Substitutions in a nanobody against a Fulvivirga thioesterase

The starting design was a 114-residue nanobody that sat against strands and loops of a thioesterase from Fulvivirga. All structures and binding effects described here were computed, and none was measured.

Target sequence: MKQFITRFEVKWSDVDPNMHLRHTVYLDYADQARIRFFDRNGLAFRRLQELGVGPIIFGTQTNYLREIMLTEKLSMDCHLVELSPDGRKWHIRHNVYKEDGTLAAELNYRGAWLDLQARKIVAPPEEVTRVMNLMGKESIEI

Starting nanobody: DVQLQESGGGLVQAGGSLRLSCAASGSVDNLVIMGWWRQAPGKEREFVARIMNEDDILLADSVKGRFTISIDSAENTLALQMNRLKPEDTAVYYCFATNNREYWGQGTQVTVSS

Backbone model:
Amino acid sequence: MKQFITRFEVKWSDVDPNMHLRHTVYLDYADQARIRFFDRNGLAFRRLQELGVGPIIFGTQTNYLREIMLTEKLSMDCHLVELSPDGRKWHIRHNVYKEDGTLAAELNYRGAWLDLQARKIVAPPEEVTRVMNLMGKESIEI
Amino acid sequence: DVQLQESGGGLVQAGGSLRLSCAASGSVDNLVIMGWWRQAPGKEREFVARIMNEDDILLADSVKGRFTISIDSAENTLALQMNRLKPEDTAVYYCFATNNREYWGQGTQVTVSS
């Protein structure tokens, strides 16, 4: 099964004075990867608004293993590590790969689904849980 | 955990061919990348080739046109076809695989005699 992969090319604005990818930019790339996954699986921002739910992040943890240089191309995956029985709490991991296939970083996100009107953590609609359980796989377009 | 086992190394004459294999077992369902690195005596380990998502191939410049990487995803077996071998290709060849961890084989010796 093909894995869901998002590719980035490191821009001038993404690097620190040593020409290495800044540690905060990894988080920006991870946000883009998750948004892309949801968009491709029918849960774009507009659909989440219609459902009245949104993700909320409680914590992040990142391991930086290798430096990524200016103009380097990198690949990032998006995996569901854990989903609570009713789908309200989740753990998503992103692995960051250098072009040679070695692991550059591991990003972990722990969060939940928020009812946007009530402003409380809820079990999301089954539509959301179904998409969450597809995380990590490349979707098939119809 | 993932286990990697290389095979197919050996002694070959310059200009000859050799095919390396790497069998992956264990928790292989979420492997993203498989590939080959090599280490010649007295040198640092260097990249040879990798395949991502079964179809995204990268080869080191030193082996382009001579080496071919392929994967049998049904068997979780990686292959490296090495043609027109040179003495400079003499090294221990390591299979690697990556997901949230890096996995490395024990290596297989390739020796190219002049």

Residues are numbered sequentially along each chain, not by an antibody scheme, and belong to the nanobody unless attributed to the target. CDR1 lay against target Q3 and Y97, while CDR2 formed salt bridges with target K2 and R7. Framework residues W37 and F47 packed against target D100, and CDR3 ran along target Y97 to L103. This was the first working design.

1. The first mutant was D29N/E102F. In CDR1, D29 had grazed target Q3; in CDR3, E102 had formed a salt bridge with target R66, packed against target T102 and L103, and hydrogen-bonded to the latter's backbone. Relative to the working design, the pair greatly weakened the predicted association. N29 gained a backbone hydrogen bond to target Q3, but F102 only brushed the target. Losing the carboxylate's polar bonds was the likely cost.

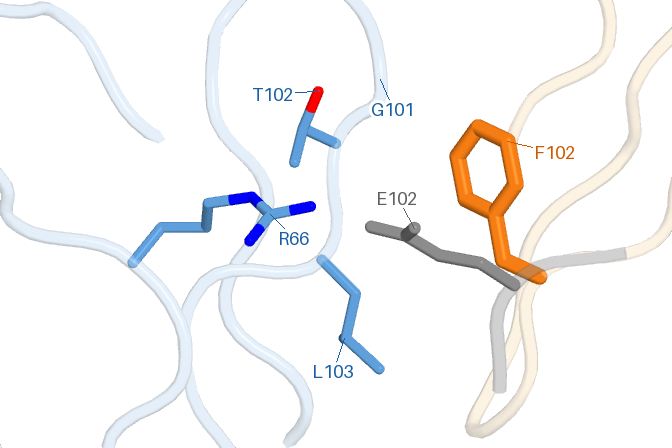
E102F beside target R66, G101, T102 and L103, with the old side chain gray, the new one orange and the target blue. Throughout, dashed lines are the polar contacts of just the one model drawn; only those that persist from model to model count as bonds in the text.

2. Consider D29H/L31S, at two CDR1 positions that had only skimmed target Q3. Predicted binding was about the same. Neither new residue held a steady contact, suggesting that these side chains contributed little.

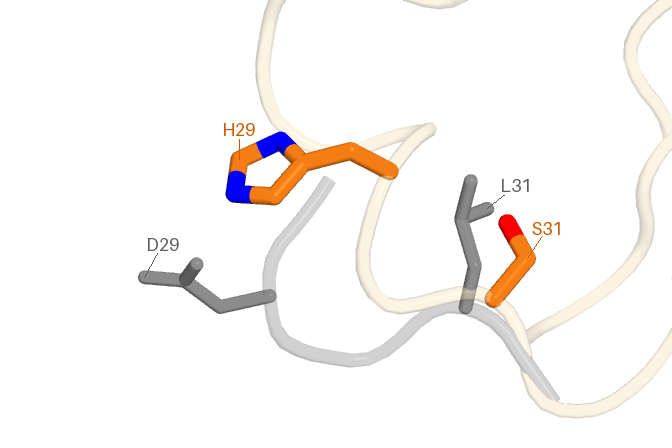
D29H/L31S, with the old binder laid onto the new pose and no target residue close enough to draw.

3. N53Y/L58I altered CDR2, where N53 had packed against target K2 and Q3 and bonded to the Q3 backbone, and L58 had rested on target E99. Modelled binding dropped. Both positions kept their contacts and Y53 added target I5, but V32 lost target Q3 and M52 lost target S75. The bulky ring may have displaced its neighbours.

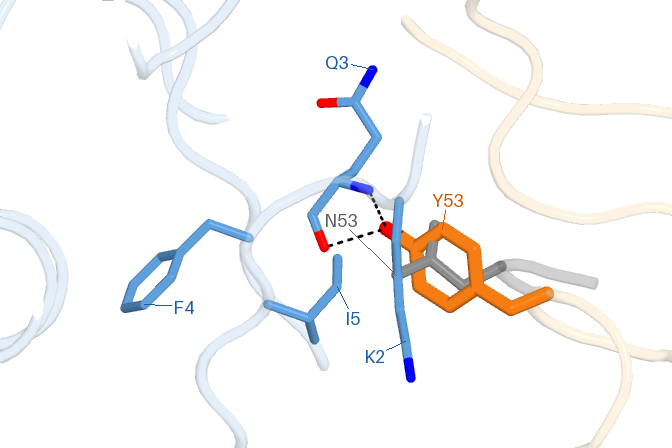
N53Y with target K2, Q3, F4 and I5.

4. R50N/N53S shortened the same asparagine along with R50 of CDR2, which had bonded to the target E99 backbone and packed against target D100. The result was a decline in predicted binding. N50 bonded to the backbone of both those residues, but S53 had no steady contact, and the salt bridge from D55 to target K2 disappeared. CDR2 had probably loosened.

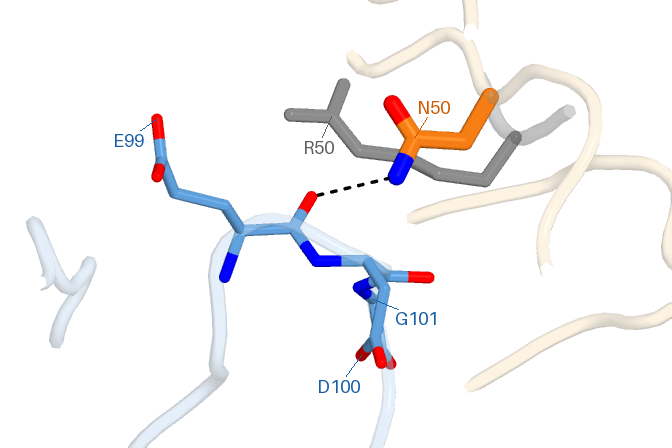
R50N with target E99, D100 and G101.

5. L31R/R50L replaced a leucine that grazed target Q3 and the arginine lying against target E99 and D100. The mutant was predicted to underperform the working design badly. No reliable pose emerged, so contacts offered no explanation, although leucine could supply neither arginine's side-chain hydrogen bonds nor its charge beside this acidic loop.

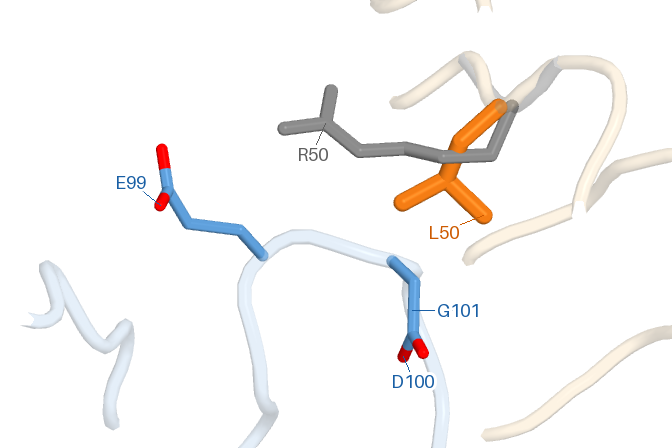
R50L, laid onto the earlier design's pose, with target E99, D100 and G101.

6. E54G/N99G removed two side chains: E54 in CDR2 had brushed target M1, and N99 in CDR3 had made a backbone hydrogen bond to target Y97. The pair strengthened the predicted association and became the working design. G54 made no steady contact, G99 kept its bond, and N100 gained hydrogen bonds to target R93 and N95. Glycine may have let CDR3 settle closer, but neither substitution was tested alone.

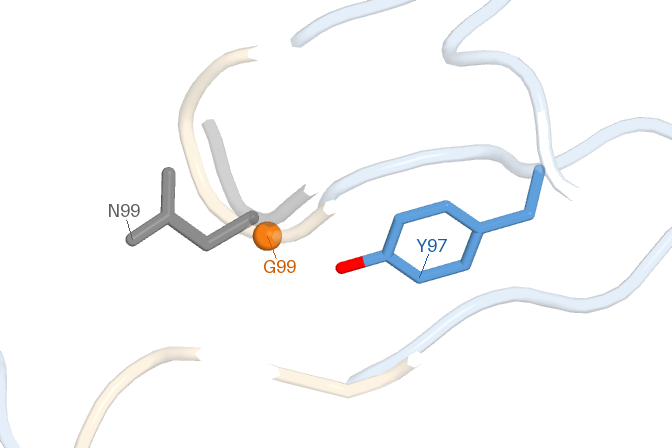
N99G with target Y97.

7. Next came D29N/N100D. D29 now rested on target M1, and N100 bonded to target R93 and N95. Computed binding was essentially unchanged. N29 made a backbone bond to target Q3, while D100 kept both partners and formed a salt bridge with target R93. The added charge pair apparently brought little, perhaps because water competed for it.

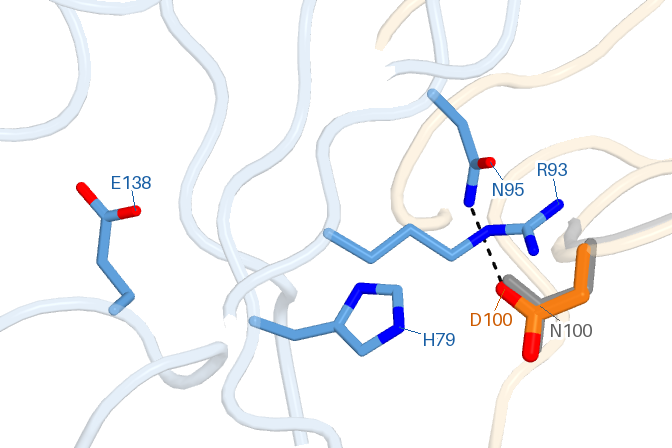
N100D with target H79, R93, N95 and E138.

8. N30R/N100S changed a CDR1 residue with no steady contact and the asparagine bonded to target R93 and N95. Predicted binding stayed level. R30 reached target H79, while S100 retained only the backbone bond to target R93. Either the changes offset each other or the asparagine's side-chain bonds mattered little.

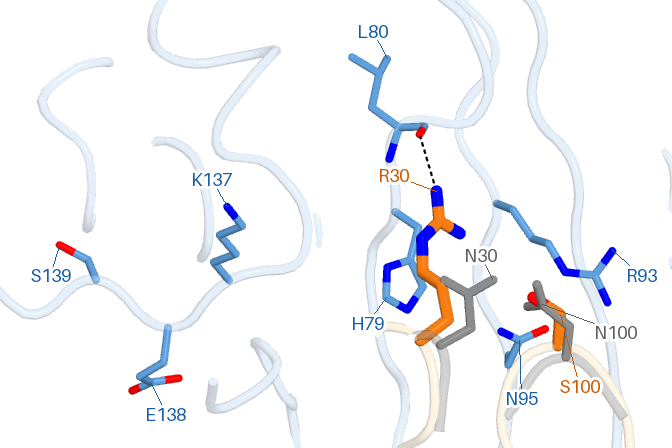
N30R/N100S with target H79, R93, N95 and neighbouring residues.

9. I33V/T98A trimmed two residues. I33 in CDR1 had packed against target Y97 and G101; T98 in CDR3 had packed against target Y97 and L103 and bonded to the target G101 backbone. Predicted binding improved, and this became the working design. V33 kept both contacts, A98 touched the target only lightly, and M52 gained target Y97. Smaller side chains plausibly allowed a closer fit, though the credit could not be divided.

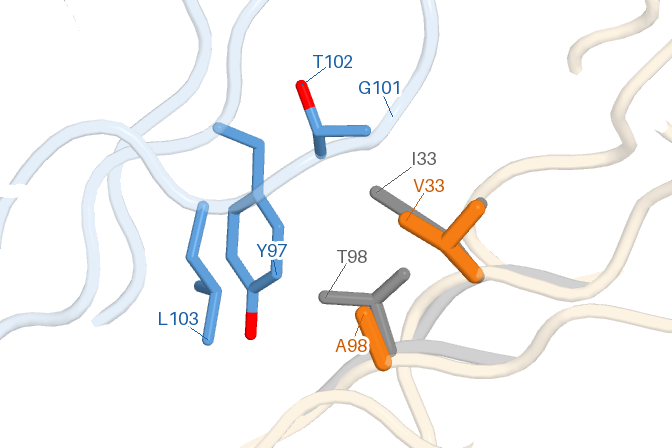
I33V/T98A with target Y97, G101, T102 and L103.

10. D55E/F96W lengthened the CDR2 partner of target K2 and enlarged a CDR3 ring lying on target G101 and T102. The mutant underperformed the working design in the prediction. W96 kept those contacts, but E55 lost its salt bridge and N100 lost its side-chain bonds to target R93 and N95. New contacts near the target's C-terminus suggested a shifted pose.

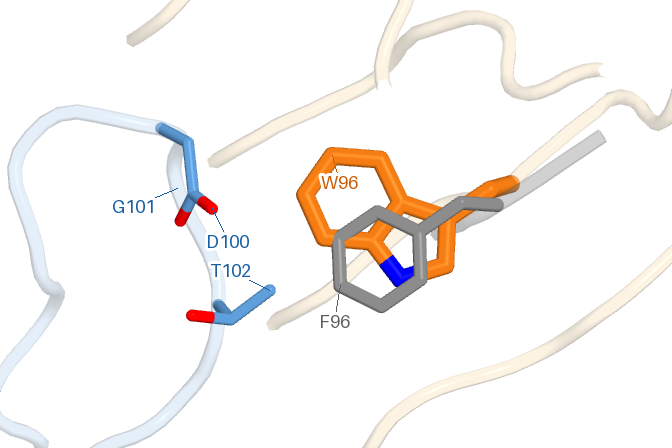
F96W with target D100, G101 and T102.

11. A98W/E102W replaced the alanine lightly touching target Y97, G101 and L103, and the glutamate paired with target R66. The predicted association was far weaker. The model found no dependable pose; crowding at position 98 and loss of the salt bridge were both plausible causes.

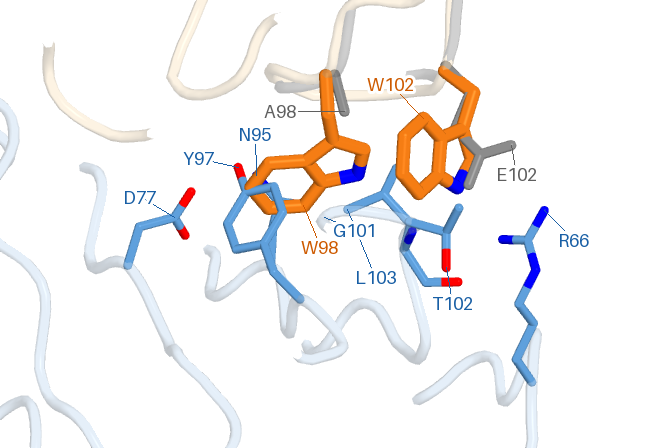
A98W/E102W, laid onto the earlier design's pose, with target residues including R66, Y97 and L103.

12. Consider M52I/N100S. M52 in CDR2 had packed against target S75 and Y97, and N100 had bonded to target R93 and N95. The substitutions left modelled binding about where it was. I52 kept only target S75, and S100 bonded to target E138 instead, again suggesting that the asparagine was dispensable.

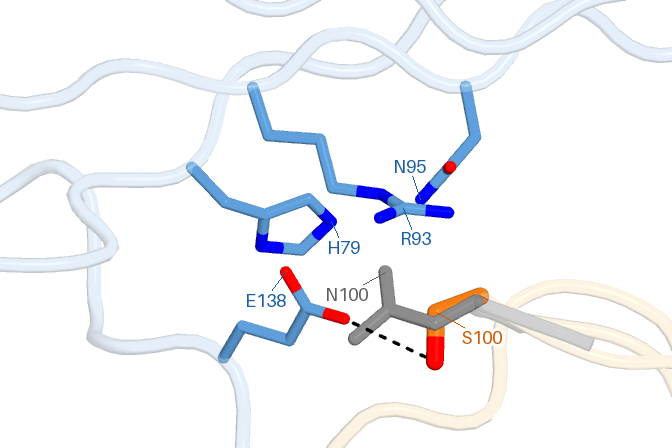
N100S with target H79, R93, N95 and E138.

13. D56E/R101E changed the CDR2 partner of target R7 and a CDR3 residue that grazed target L103. Predicted binding held steady. E56 preserved the salt bridge and E101 remained peripheral, which probably explained why both extra length and reversed charge were tolerated.

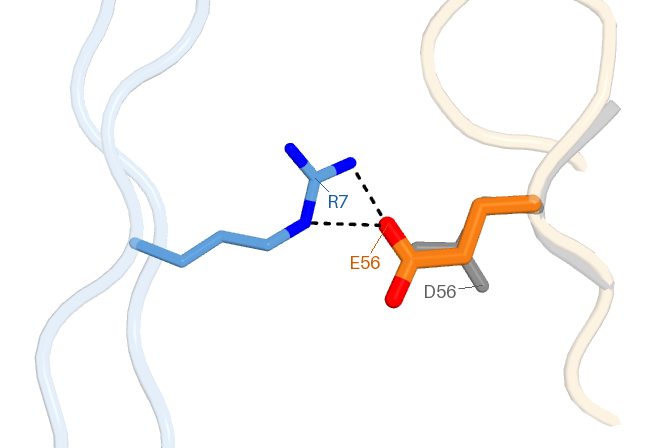
D56E with target R7.

14. In V32N/A98L, the CDR1 valine had packed against target Q3 and Y97, and the alanine had lightly touched the same tyrosine. A steep decline in predicted binding followed. No pose could be assigned with confidence. Leucine may have been too large, or asparagine too polar against the aromatic ring.

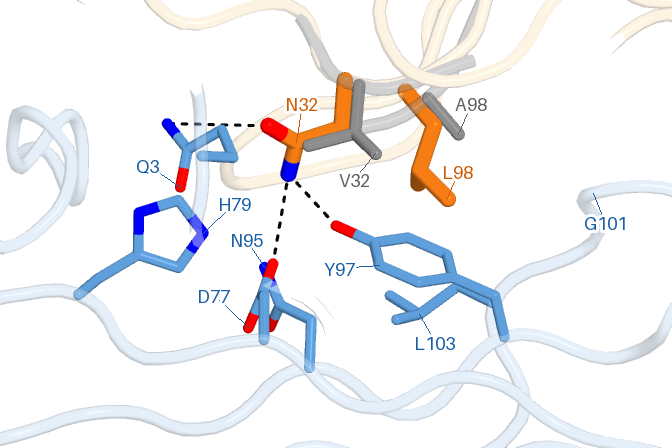
V32N/A98L with target residues including Q3, Y97, G101 and L103.

15. N100D/E102F replaced the partners of target R93 and N95 and of target R66 and L103. The mutant was predicted to fall far short of the working design. D100 kept only its backbone bond to target R93, and F102 merely packed against target T102. Since N100D had been tolerated in mutant 7, losing the glutamate was the likelier cause, as in mutant 1.

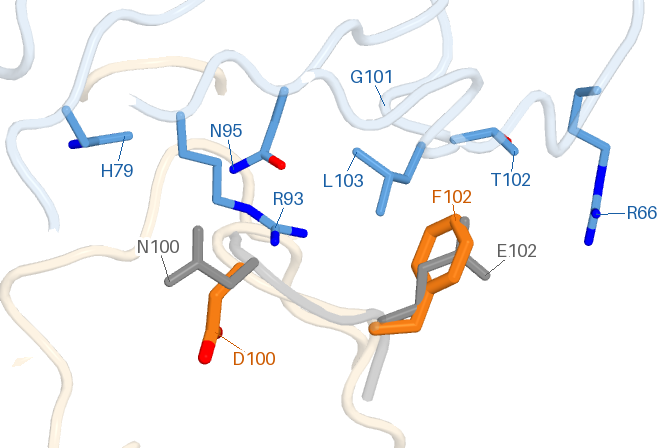
N100D/E102F with target residues including R66, R93, N95 and L103.

16. D55E/A98M lengthened the aspartate paired with target K2 and the alanine skimming target Y97, G101 and L103. The predicted association weakened sharply. E55 kept the salt bridge this time, and M98 packed against target Y97 and L103, but V33 and G99 both lost target Y97. Methionine appeared to wedge the surfaces apart.

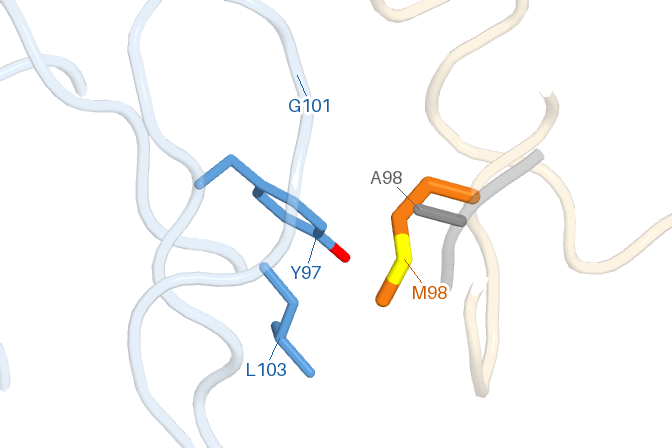
A98M with target Y97, G101 and L103.

17. V32Q/N100Y enlarged the valine on target Q3 and Y97 and the asparagine at target R93 and N95. Computed binding worsened. Q32 bonded to target Q3 and added target I5 and D77, while Y100 packed against target H79 and R93 but lost target N95. The contacts did not clearly explain the decline, though partly burying a polar amide may have been costly.

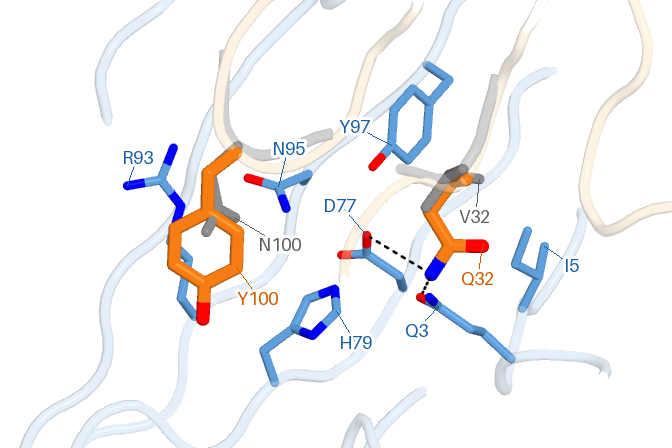
V32Q/N100Y with target residues including Q3, H79, R93 and Y97.

The best design overall was mutant 9, which carried I33V/E54G/T98A/N99G and was predicted to bind better than the start.

Final nanobody: DVQLQESGGGLVQAGGSLRLSCAASGSVDNLVVMGWWRQAPGKEREFVARIMNGDDILLADSVKGRFTISIDSAENTLALQMNRLKPEDTAVYYCFAAGNREYWGQGTQVTVSS

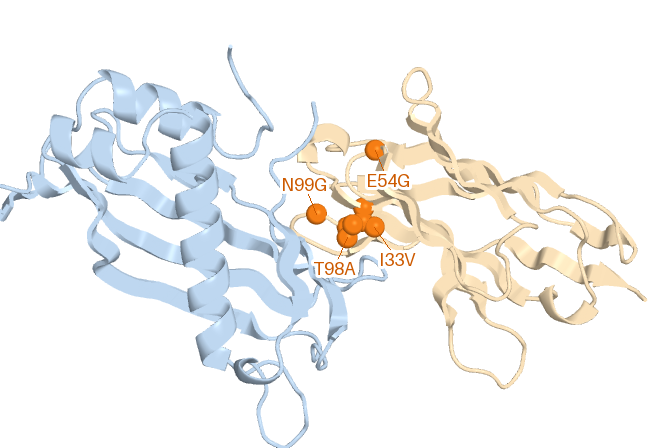
The final complex, with the target pale blue, the binder pale orange and side chains that differ from the start as orange spheres.

The predictions favored a close fit around target Y97 to L103, with compact nonpolar residues at 32 and 33, alanine at 98 and glycine at 99. They also favored glutamate at 102 for target R66 and L103, arginine at 50 beside target E99 and D100, asparagine at 53 on target Q3, and acids facing target K2 and R7, preferably aspartate at 55. W37, F47 and F96 supplied aromatic packing against the target's loop, although the first two were never varied. Positions 29, 30 and 101 appeared permissive, as did 100 for small polar residues.

Because substitutions came in pairs, these assignments remained inferences. The clearest things to avoid were bulk at 98 and an aromatic residue at 102, each of which repeatedly accompanied large predicted losses.